# A helical minibinder on a Bordetella DUF1214 protein

The surface this binder covers is a patch of strands framed by loops, on a DUF1214 domain-containing protein from Bordetella. The strands offer mostly hydrophobic side chains and an arginine, while the loops add polar groups and backbone. The binder has 90 residues and meets the patch with its second and third helices. All structures and effects here are computed, not measured, and may not reflect real binding.

Target sequence: RAMPAQARLGASLPEDVTAMLLLADAAGRPLEGGQRYVLRFEADQLPPAGALWSLNAYDAQGYPVGNGFNRYALGDRDPVRYNPDGSLELYLQRDPPGPDDQANWLPTGEGAPGVILRIYLPQASVLAGRWVPPAARRVEAADD

Starting binder: PSKEEVLSAMKKAVKNGDFSPFLELAEQSPQIMRMLRKTALVLITGNLEKYEKEIEDAFEDFKKKSKEISKKDIEELKEELIKELKEKLQ

Folding the sequences together gives this model.
């Protein structure tokens, strides 16, 4: 289940940006190094942003993790692939996922990561705490 | 950042659940990001004993890297954070 207090860590930020820290998986376990996670937004549960939203990862030492191209963030301004039903699955892992999913990959670097979701011009449901991000679900390591 | 800014940020996070000031400092300092993350994990899990060594390790790294805050003051910040976490989890 999602960790409600964790999901609201950034709720007191200015109305032009709200940041939320994603540190645990759906089972309440802290994110671990070397593990793979899927962060799934249902179509009606995408971050409610008036402008845009983005995710950034930080490695175990607290440094931002680059993706080797534009670095930095993965968000709705990137050419991410949505599922046919409008939901979105993002892959939080150190190494790239399979080729069909690389557009949706947020590299997490070495060791246990931390992930920050930023919502720019957040809508009222974010400011009121009615919207919370989903928890990432831990997945088994892929073959190869 | 000053000792007072870090102390204020830690207190708002632990007492009020308001991590915004702590995160602003952490975005400019990997050492503060480590401290923030461990603080949040204690609050999420309710388990200070599990994370106390990791908190101490994060503060030791902060002592090695910080040029703005003395080692003595960083030790005091650590003691205050652990005190605040113990009080919160009672």
């Amino acid at each position: 289940r999602a960790m409600p207090a964790q999901a609201r860590l950034g709720a007191s930020l200015p109305e032009d940006v709200t940041a939320m820290l994603l540190l645990a998986d759906a089972a309440g376990r802290p994110l671990e190094g070397g593990q793979r996670y899927v962060l799934r937004f249902e179509a009606d549960q995408l971050p409610p942003a008036g402008a845009l939203w983005s995710l950034n990862a930080y490695d175990a030492q607290g440094y931002p993790v680059g993706n080797g191209f534009n670095r930095y963030a993965l968000g709705d301004r990137d050419p991410v692939r949505y599922n046919p039903d409008g939901s979105l699955e993002l892959y939080l892992q150190r190494d790239p996922p399979g080729p069909d999913d690389q557009a949706n990959w947020l590299p997490t670097g070495e060791g246990a990561p931390g992930v920050i979701l930023r919502i720019y011009l957040p809508q009222a449901s974010v400011l009121a705490g009615r919207w919370v991000p989903p928890a990432a679900r831990r997945v088994e390591a892929a073959d190869d | 950042p000053s000792k007072e800014e870090v102390l204020s940020a830690m207190k708002k996070a632990v007492k009020n659940g308001d991590f915004s000031p702590f995160l602003e400092l952490a975005e400019q300092s990997p050492q503060i990001m480590r401290m923030l993350r461990k603080t949040a994990l204690v609050l999420i899990t309710g388990n200070l004993e599990k994370y106390e060594k990791e908190i101490e390790d994060a503060f030791e790294d902060f002592k090695k890297k910080s040029k703005e805050i003395s080692k003595k003051d960083i030790e005091e910040l650590k003691e205050e954070l652990i005190k605040e976490l113990k009080e919160k989890l009672q």

## Helices 1 to 3 and the target's loops

The first variant puts arginine in place of the binder's Lys15, and its predicted binding is neither a gain nor a loss. Neither side chain at this helix 1 position makes lasting contact with the target. The starting design remains the current lead.

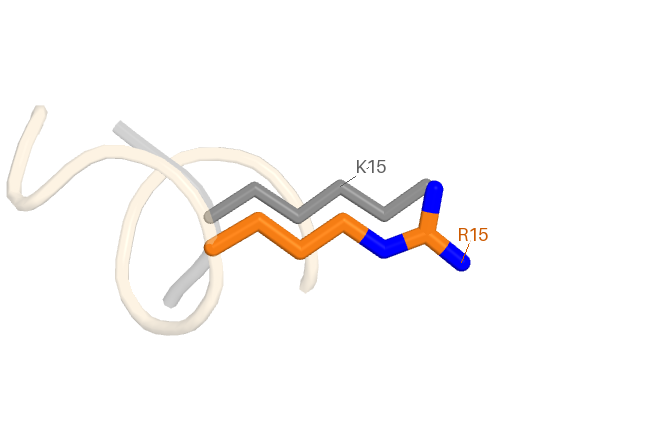
Arginine in place of Lys15, with the old side chain gray and the new one orange; target residues, blue in these close-ups, are too distant to appear. Only one of the repeated predictions is pictured each time, with dashes for its possible hydrogen bonds; the text follows the consensus of the predictions, so the two can differ.

For glutamate in place of the binder's Arg34, the prediction is severely impaired binding. Arginine, on helix 3, rests against the target's Gln61, whereas glutamate only grazes Ala60. The binder shifts, and its Arg37 and Leu41 lose the target's Leu23 and Pro30, respectively. Negative charge may be unwelcome beside a loop that carries Asp59.

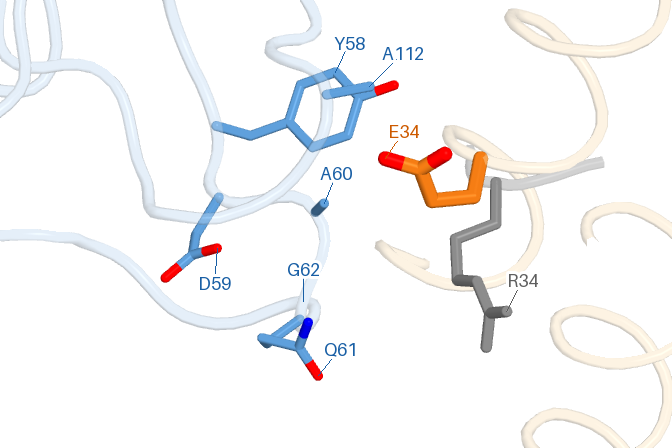
Glutamate in place of Arg34, beside the target's Asp59, Ala60 and Gln61.

The variant with tyrosine in place of the binder's Ser20 and serine in place of its Pro30 is predicted to bind far less strongly. Ser20, on helix 2, originally brushes the target's Leu9 and Gly10, while Pro30, early in helix 3, sits against Gly62 and Tyr63. The variant has no reliable modelled placement, so neither mutation can be singled out.

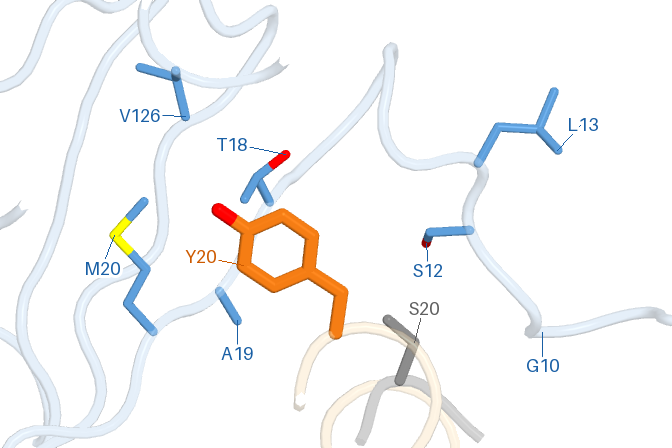
Tyrosine in place of Ser20, near the target's Gly10, Leu13 and Ala19.

With methionine in place of the binder's Arg37, the complex is predicted to strengthen greatly. Arginine lies against the target's Leu23, Ala60 and Pro113 and hydrogen-bonds to the backbone of Ala112 and Pro113. Methionine gives up those bonds and nestles against Leu23 and Tyr58, while the binder's Gln31 gains a hydrogen bond to the target's Tyr63. Burying a charge among hydrophobic groups may cost more than the bonds repay. This variant becomes the current lead.

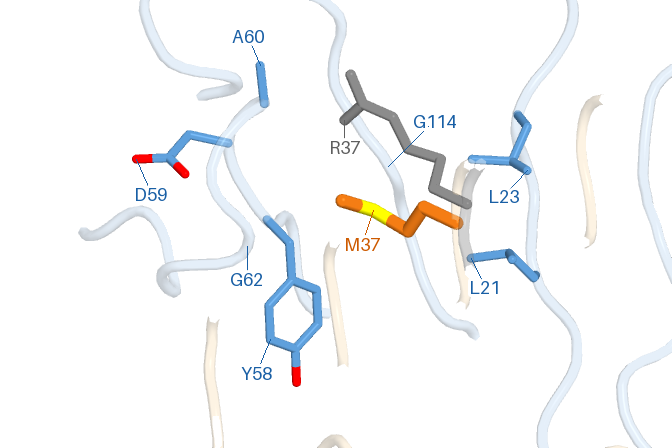
Methionine in place of Arg37, among the target's Leu21, Leu23, Tyr58 and Ala60.

Tyrosine in place of the binder's Asp18, together with asparagine in place of Arg34, leaves predicted binding level with the current lead. Position 18, in a loop, stays clear of the target. Asparagine keeps the target's Gln61 but lets go of Ala60, whose backbone now accepts a hydrogen bond from the binder's Lys38. Position 34 apparently can do without positive charge, and neither mutation is kept.

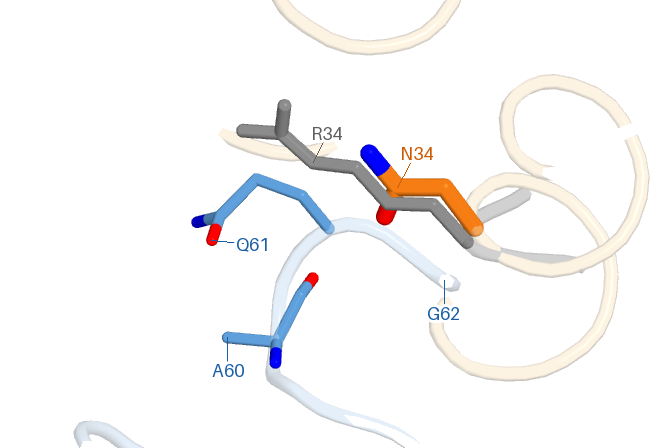
Asparagine in place of Arg34, beside the target's Ala60, Gln61 and Gly62.

## Along helix 3

For methionine in place of the binder's Leu41, modelled binding is essentially unaltered. The binder shifts, but both side chains cover the target's Leu23 and Pro30, so they seem to do the same hydrophobic job. Leucine stays in the current lead.

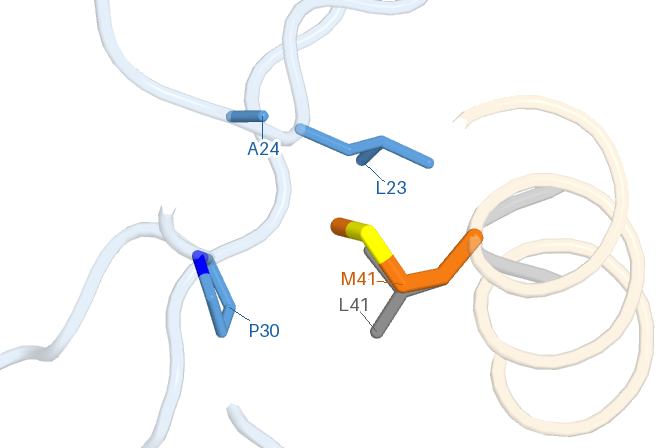
Methionine in place of Leu41, near the target's Leu23, Ala24 and Pro30.

The variant with valine in place of the binder's Pro30 is predicted to bind less strongly. Valine still meets the target's Gly62 and Tyr63, but the binder moves. Its Thr45 reaches the target's Pro30, while its Gln31 loses the hydrogen bond to Tyr63. Proline's compact, rigid ring may help position the start of helix 3.

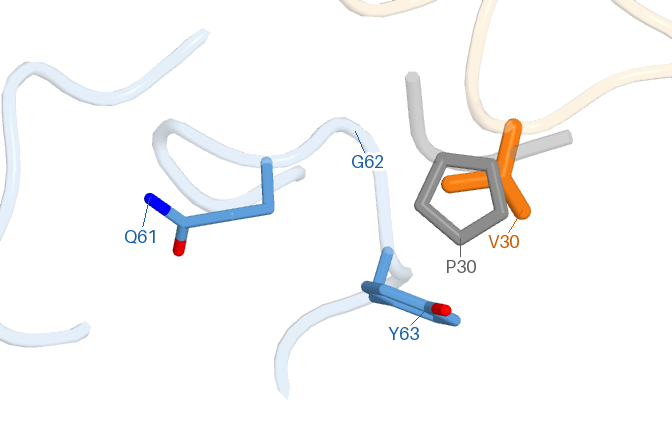
Valine in place of the binder's Pro30, against the target's Gly62 and Tyr63.

With phenylalanine in place of the binder's Pro30, the complex is expected to weaken sharply. The larger ring keeps the target's Gly62 and Tyr63 and adds Pro64, so lost contact is not the explanation. As with valine, proline's shape or backbone constraint may be what is missing.

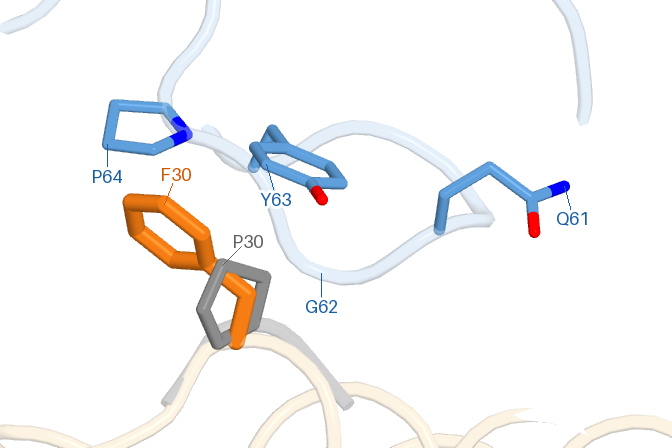
Phenylalanine in place of the binder's Pro30, beside the target's Gly62, Tyr63 and Pro64.

In terms of predicted binding, arginine in place of both Leu41 and Lys86 of the binder is an improvement over the current lead. Arg41 leaves the target's Leu23, keeps Pro30 and hydrogen-bonds to the backbone of Leu31. As the binder resettles, its Ile44 gains the target's Ala24, its Thr45 gains Pro30, and its Met37 loses Tyr58. Position 86, on helix 5, has no lasting contact either way, making Arg41 the likelier cause, though it is not tested alone. Both mutations pass into the current lead.

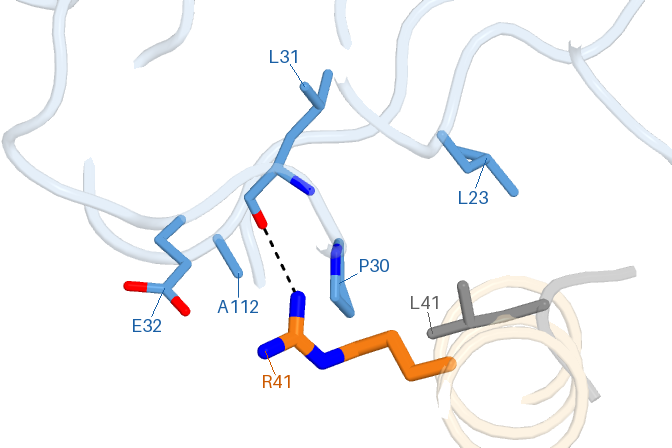
Arginine in place of Leu41, near the target's Pro30, Leu31 and Glu32.

## The target's strands and their borders

For methionine in place of the binder's Leu23 and phenylalanine in place of Leu36, the prediction is heavily impaired binding. Leu23, on helix 2, spans the target's Leu21 and Ile116, but methionine holds only Ile116. Phenylalanine, on helix 3, still meets Leu21. The binder shifts, pulling its Phe19 off Leu21 and its Ile44 off Ala24. Crowding around Leu21 is plausible, though the two effects cannot be separated.

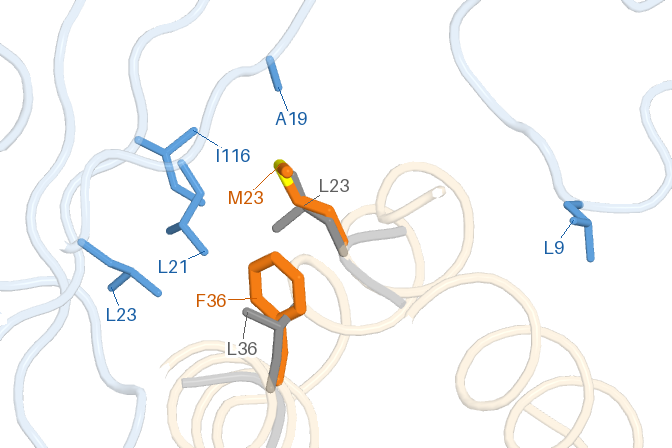
Methionine in place of the binder's Leu23 and phenylalanine in place of Leu36, around the target's Leu21 and Ile116.

The variant with tyrosine in place of the binder's Leu43 and methionine in place of Ile44 is expected to bind less strongly. Position 43 stays off the target, and Met44 touches the target's Leu23, Ala24 and Pro30 just as isoleucine does. The binder moves, but the contacts do not explain the loss.

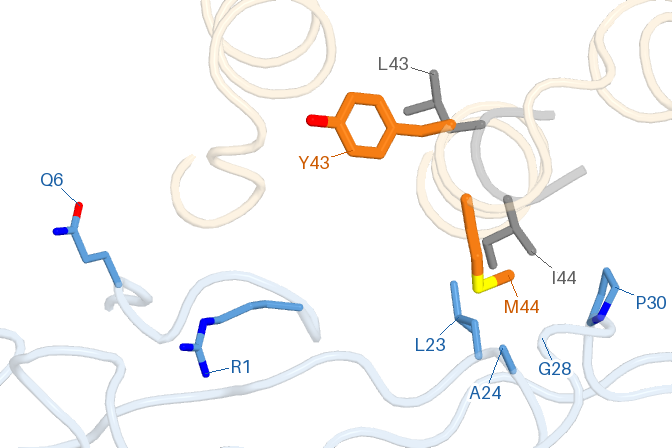
Tyrosine in place of Leu43 and methionine in place of Ile44, with the target's Leu23, Ala24 and Pro30.

With methionine in place of the binder's Phe19, the complex is expected to hold about as before. Phenylalanine, on helix 2, covers the target's Leu9 and Leu21, whereas methionine reaches only Leu21. The Leu9 contact therefore looks dispensable, though the current lead keeps phenylalanine.

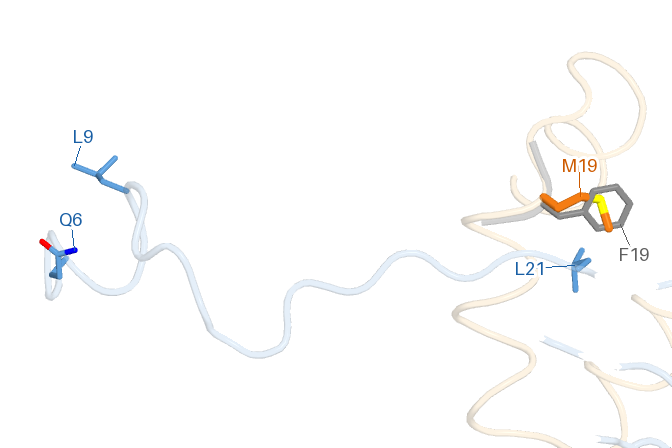
Methionine in place of Phe19, near the target's Leu9 and Leu21.

## The ends of the helix 3 contact

In terms of predicted binding, isoleucine in place of the binder's Pro30 with threonine in place of Leu43 is a long step backward. No trustworthy placement emerges, so new contacts cannot be read. Leu43 has no regular target contact to lose, whereas proline sits on the target's Gly62 and Tyr63. The single mutations of that proline make it the stronger suspect.

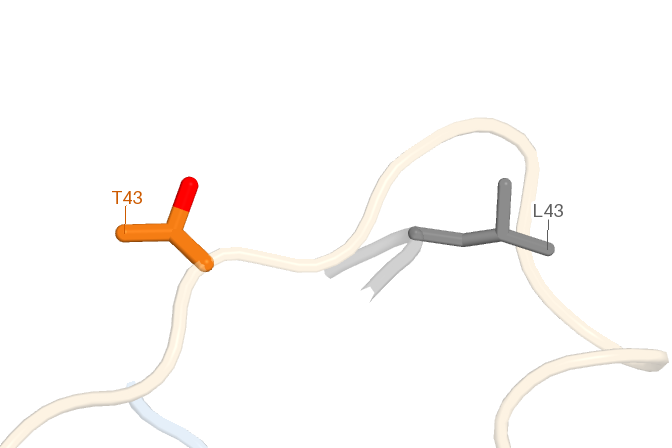
Threonine in place of Leu43, with the variant laid onto the earlier design's pose and no target residue close enough to draw.

For lysine in place of the binder's Arg41, modelled binding is about unchanged, and arginine stays. Lysine still lies on the target's Pro30 but lacks the hydrogen bond to Leu31, so that bond seems inessential. What the two share is a long, positively charged side chain, which may suit the target's nearby Glu32.

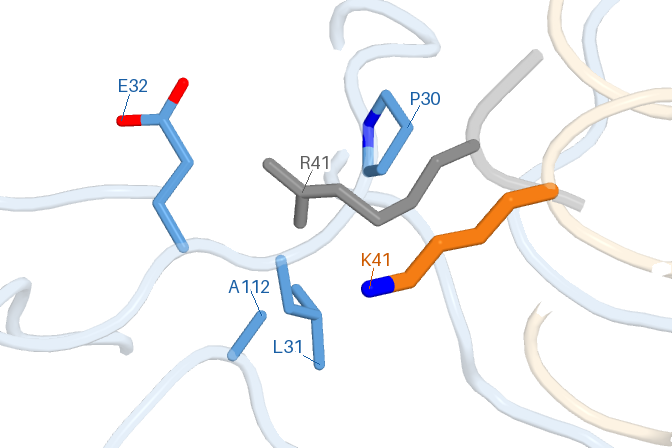
Lysine in place of Arg41, near the target's Pro30, Leu31 and Glu32.

## Around the target's Leu21

The variant with isoleucine in place of both Phe19 and Leu36 of the binder is predicted to bind less strongly. Ile19 keeps the target's Leu21 and loses Leu9, Ile36 only skims Leu21, and the binder shifts. Since Met19 loses Leu9 without a predicted penalty, looser packing at position 36 is a plausible, unproven cause.

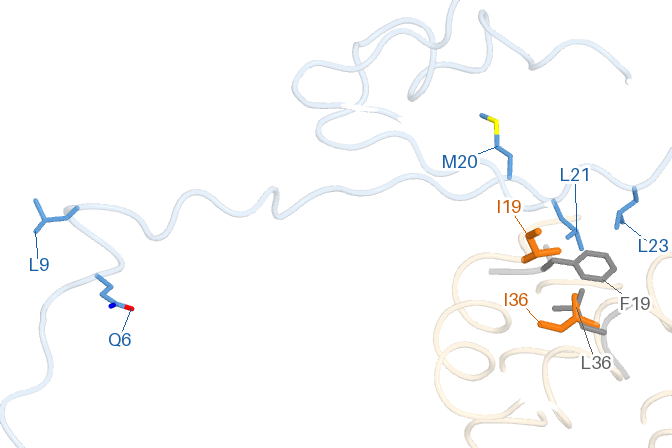
Isoleucine in place of Phe19 and Leu36, around the target's Leu9 and Leu21.

With methionine in place of the binder's Leu23 and isoleucine in place of Gln31, the complex is predicted to weaken. Methionine keeps the target's Leu21 and Ile116 and adds Ala11, Leu13 and Ala19, but isoleucine cannot make glutamine's hydrogen bond to Tyr63. In the shifted complex, the binder's Glu24 meets the target's Pro14, Met37 regains Tyr58, Arg41 bonds to the backbone of Pro113, and Ile44 loses Ala24. The added contacts apparently do not offset the losses, and either mutation could be responsible.

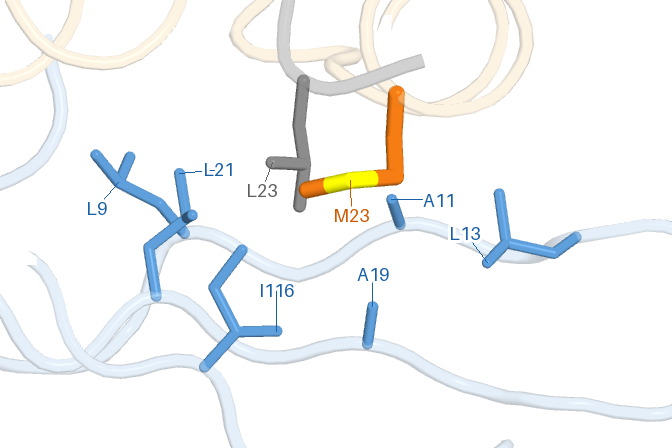
Methionine in place of the binder's Leu23, among the target's Ala11, Leu13, Ala19, Leu21 and Ile116.

## The interface as a whole

The best design carries methionine in place of Arg37 and arginine in place of Leu41 and Lys86. Its interface is confidently modelled, and it is predicted to bind far better than the starting design.

Final binder: PSKEEVLSAMKKAVKNGDFSPFLELAEQSPQIMRMLMKTARVLITGNLEKYEKEIEDAFEDFKKKSKEISKKDIEELKEELIKELREKLQ

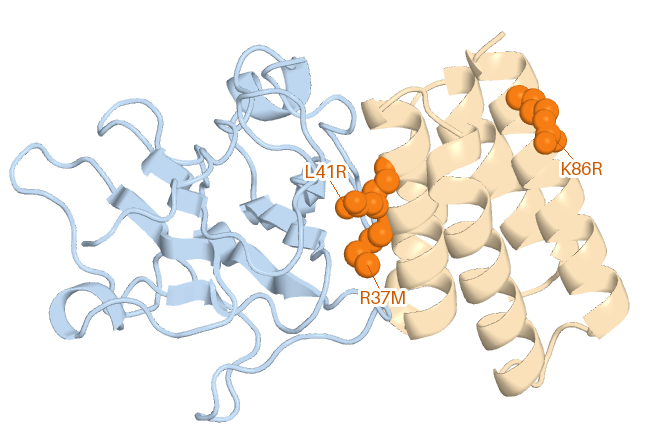
The final complex, with the target pale blue, the binder pale orange and the mutated side chains as orange spheres.

The predictions favor a hydrophobic center. The binder's Phe19, Leu23 and Leu36 surround the target's Leu21, and its Met33 covers Tyr58, Gly62 and Ile116. Methionine serves equally at position 19, but every variant altering Leu23 or Leu36 fares worse, always with a second mutation present. Position 37, which ends up against the target's Ala60, gains greatly from methionine over arginine.

Toward the edges, the predictions favor proline at binder position 30 against the target's Gly62 and Tyr63, arginine or asparagine at 34 beside Gln61, and arginine or lysine at 41 over the target's Pro30. They also support keeping Gln31, which bonds to the target's Tyr63, and Ile44, which covers its Leu23, Ala24 and Pro30. The salt bridge from the binder's Glu27 to the target's Arg118 is present at both start and finish but untested. The clearest things to avoid are replacing the binder's Pro30, glutamate at 34 and arginine at 37.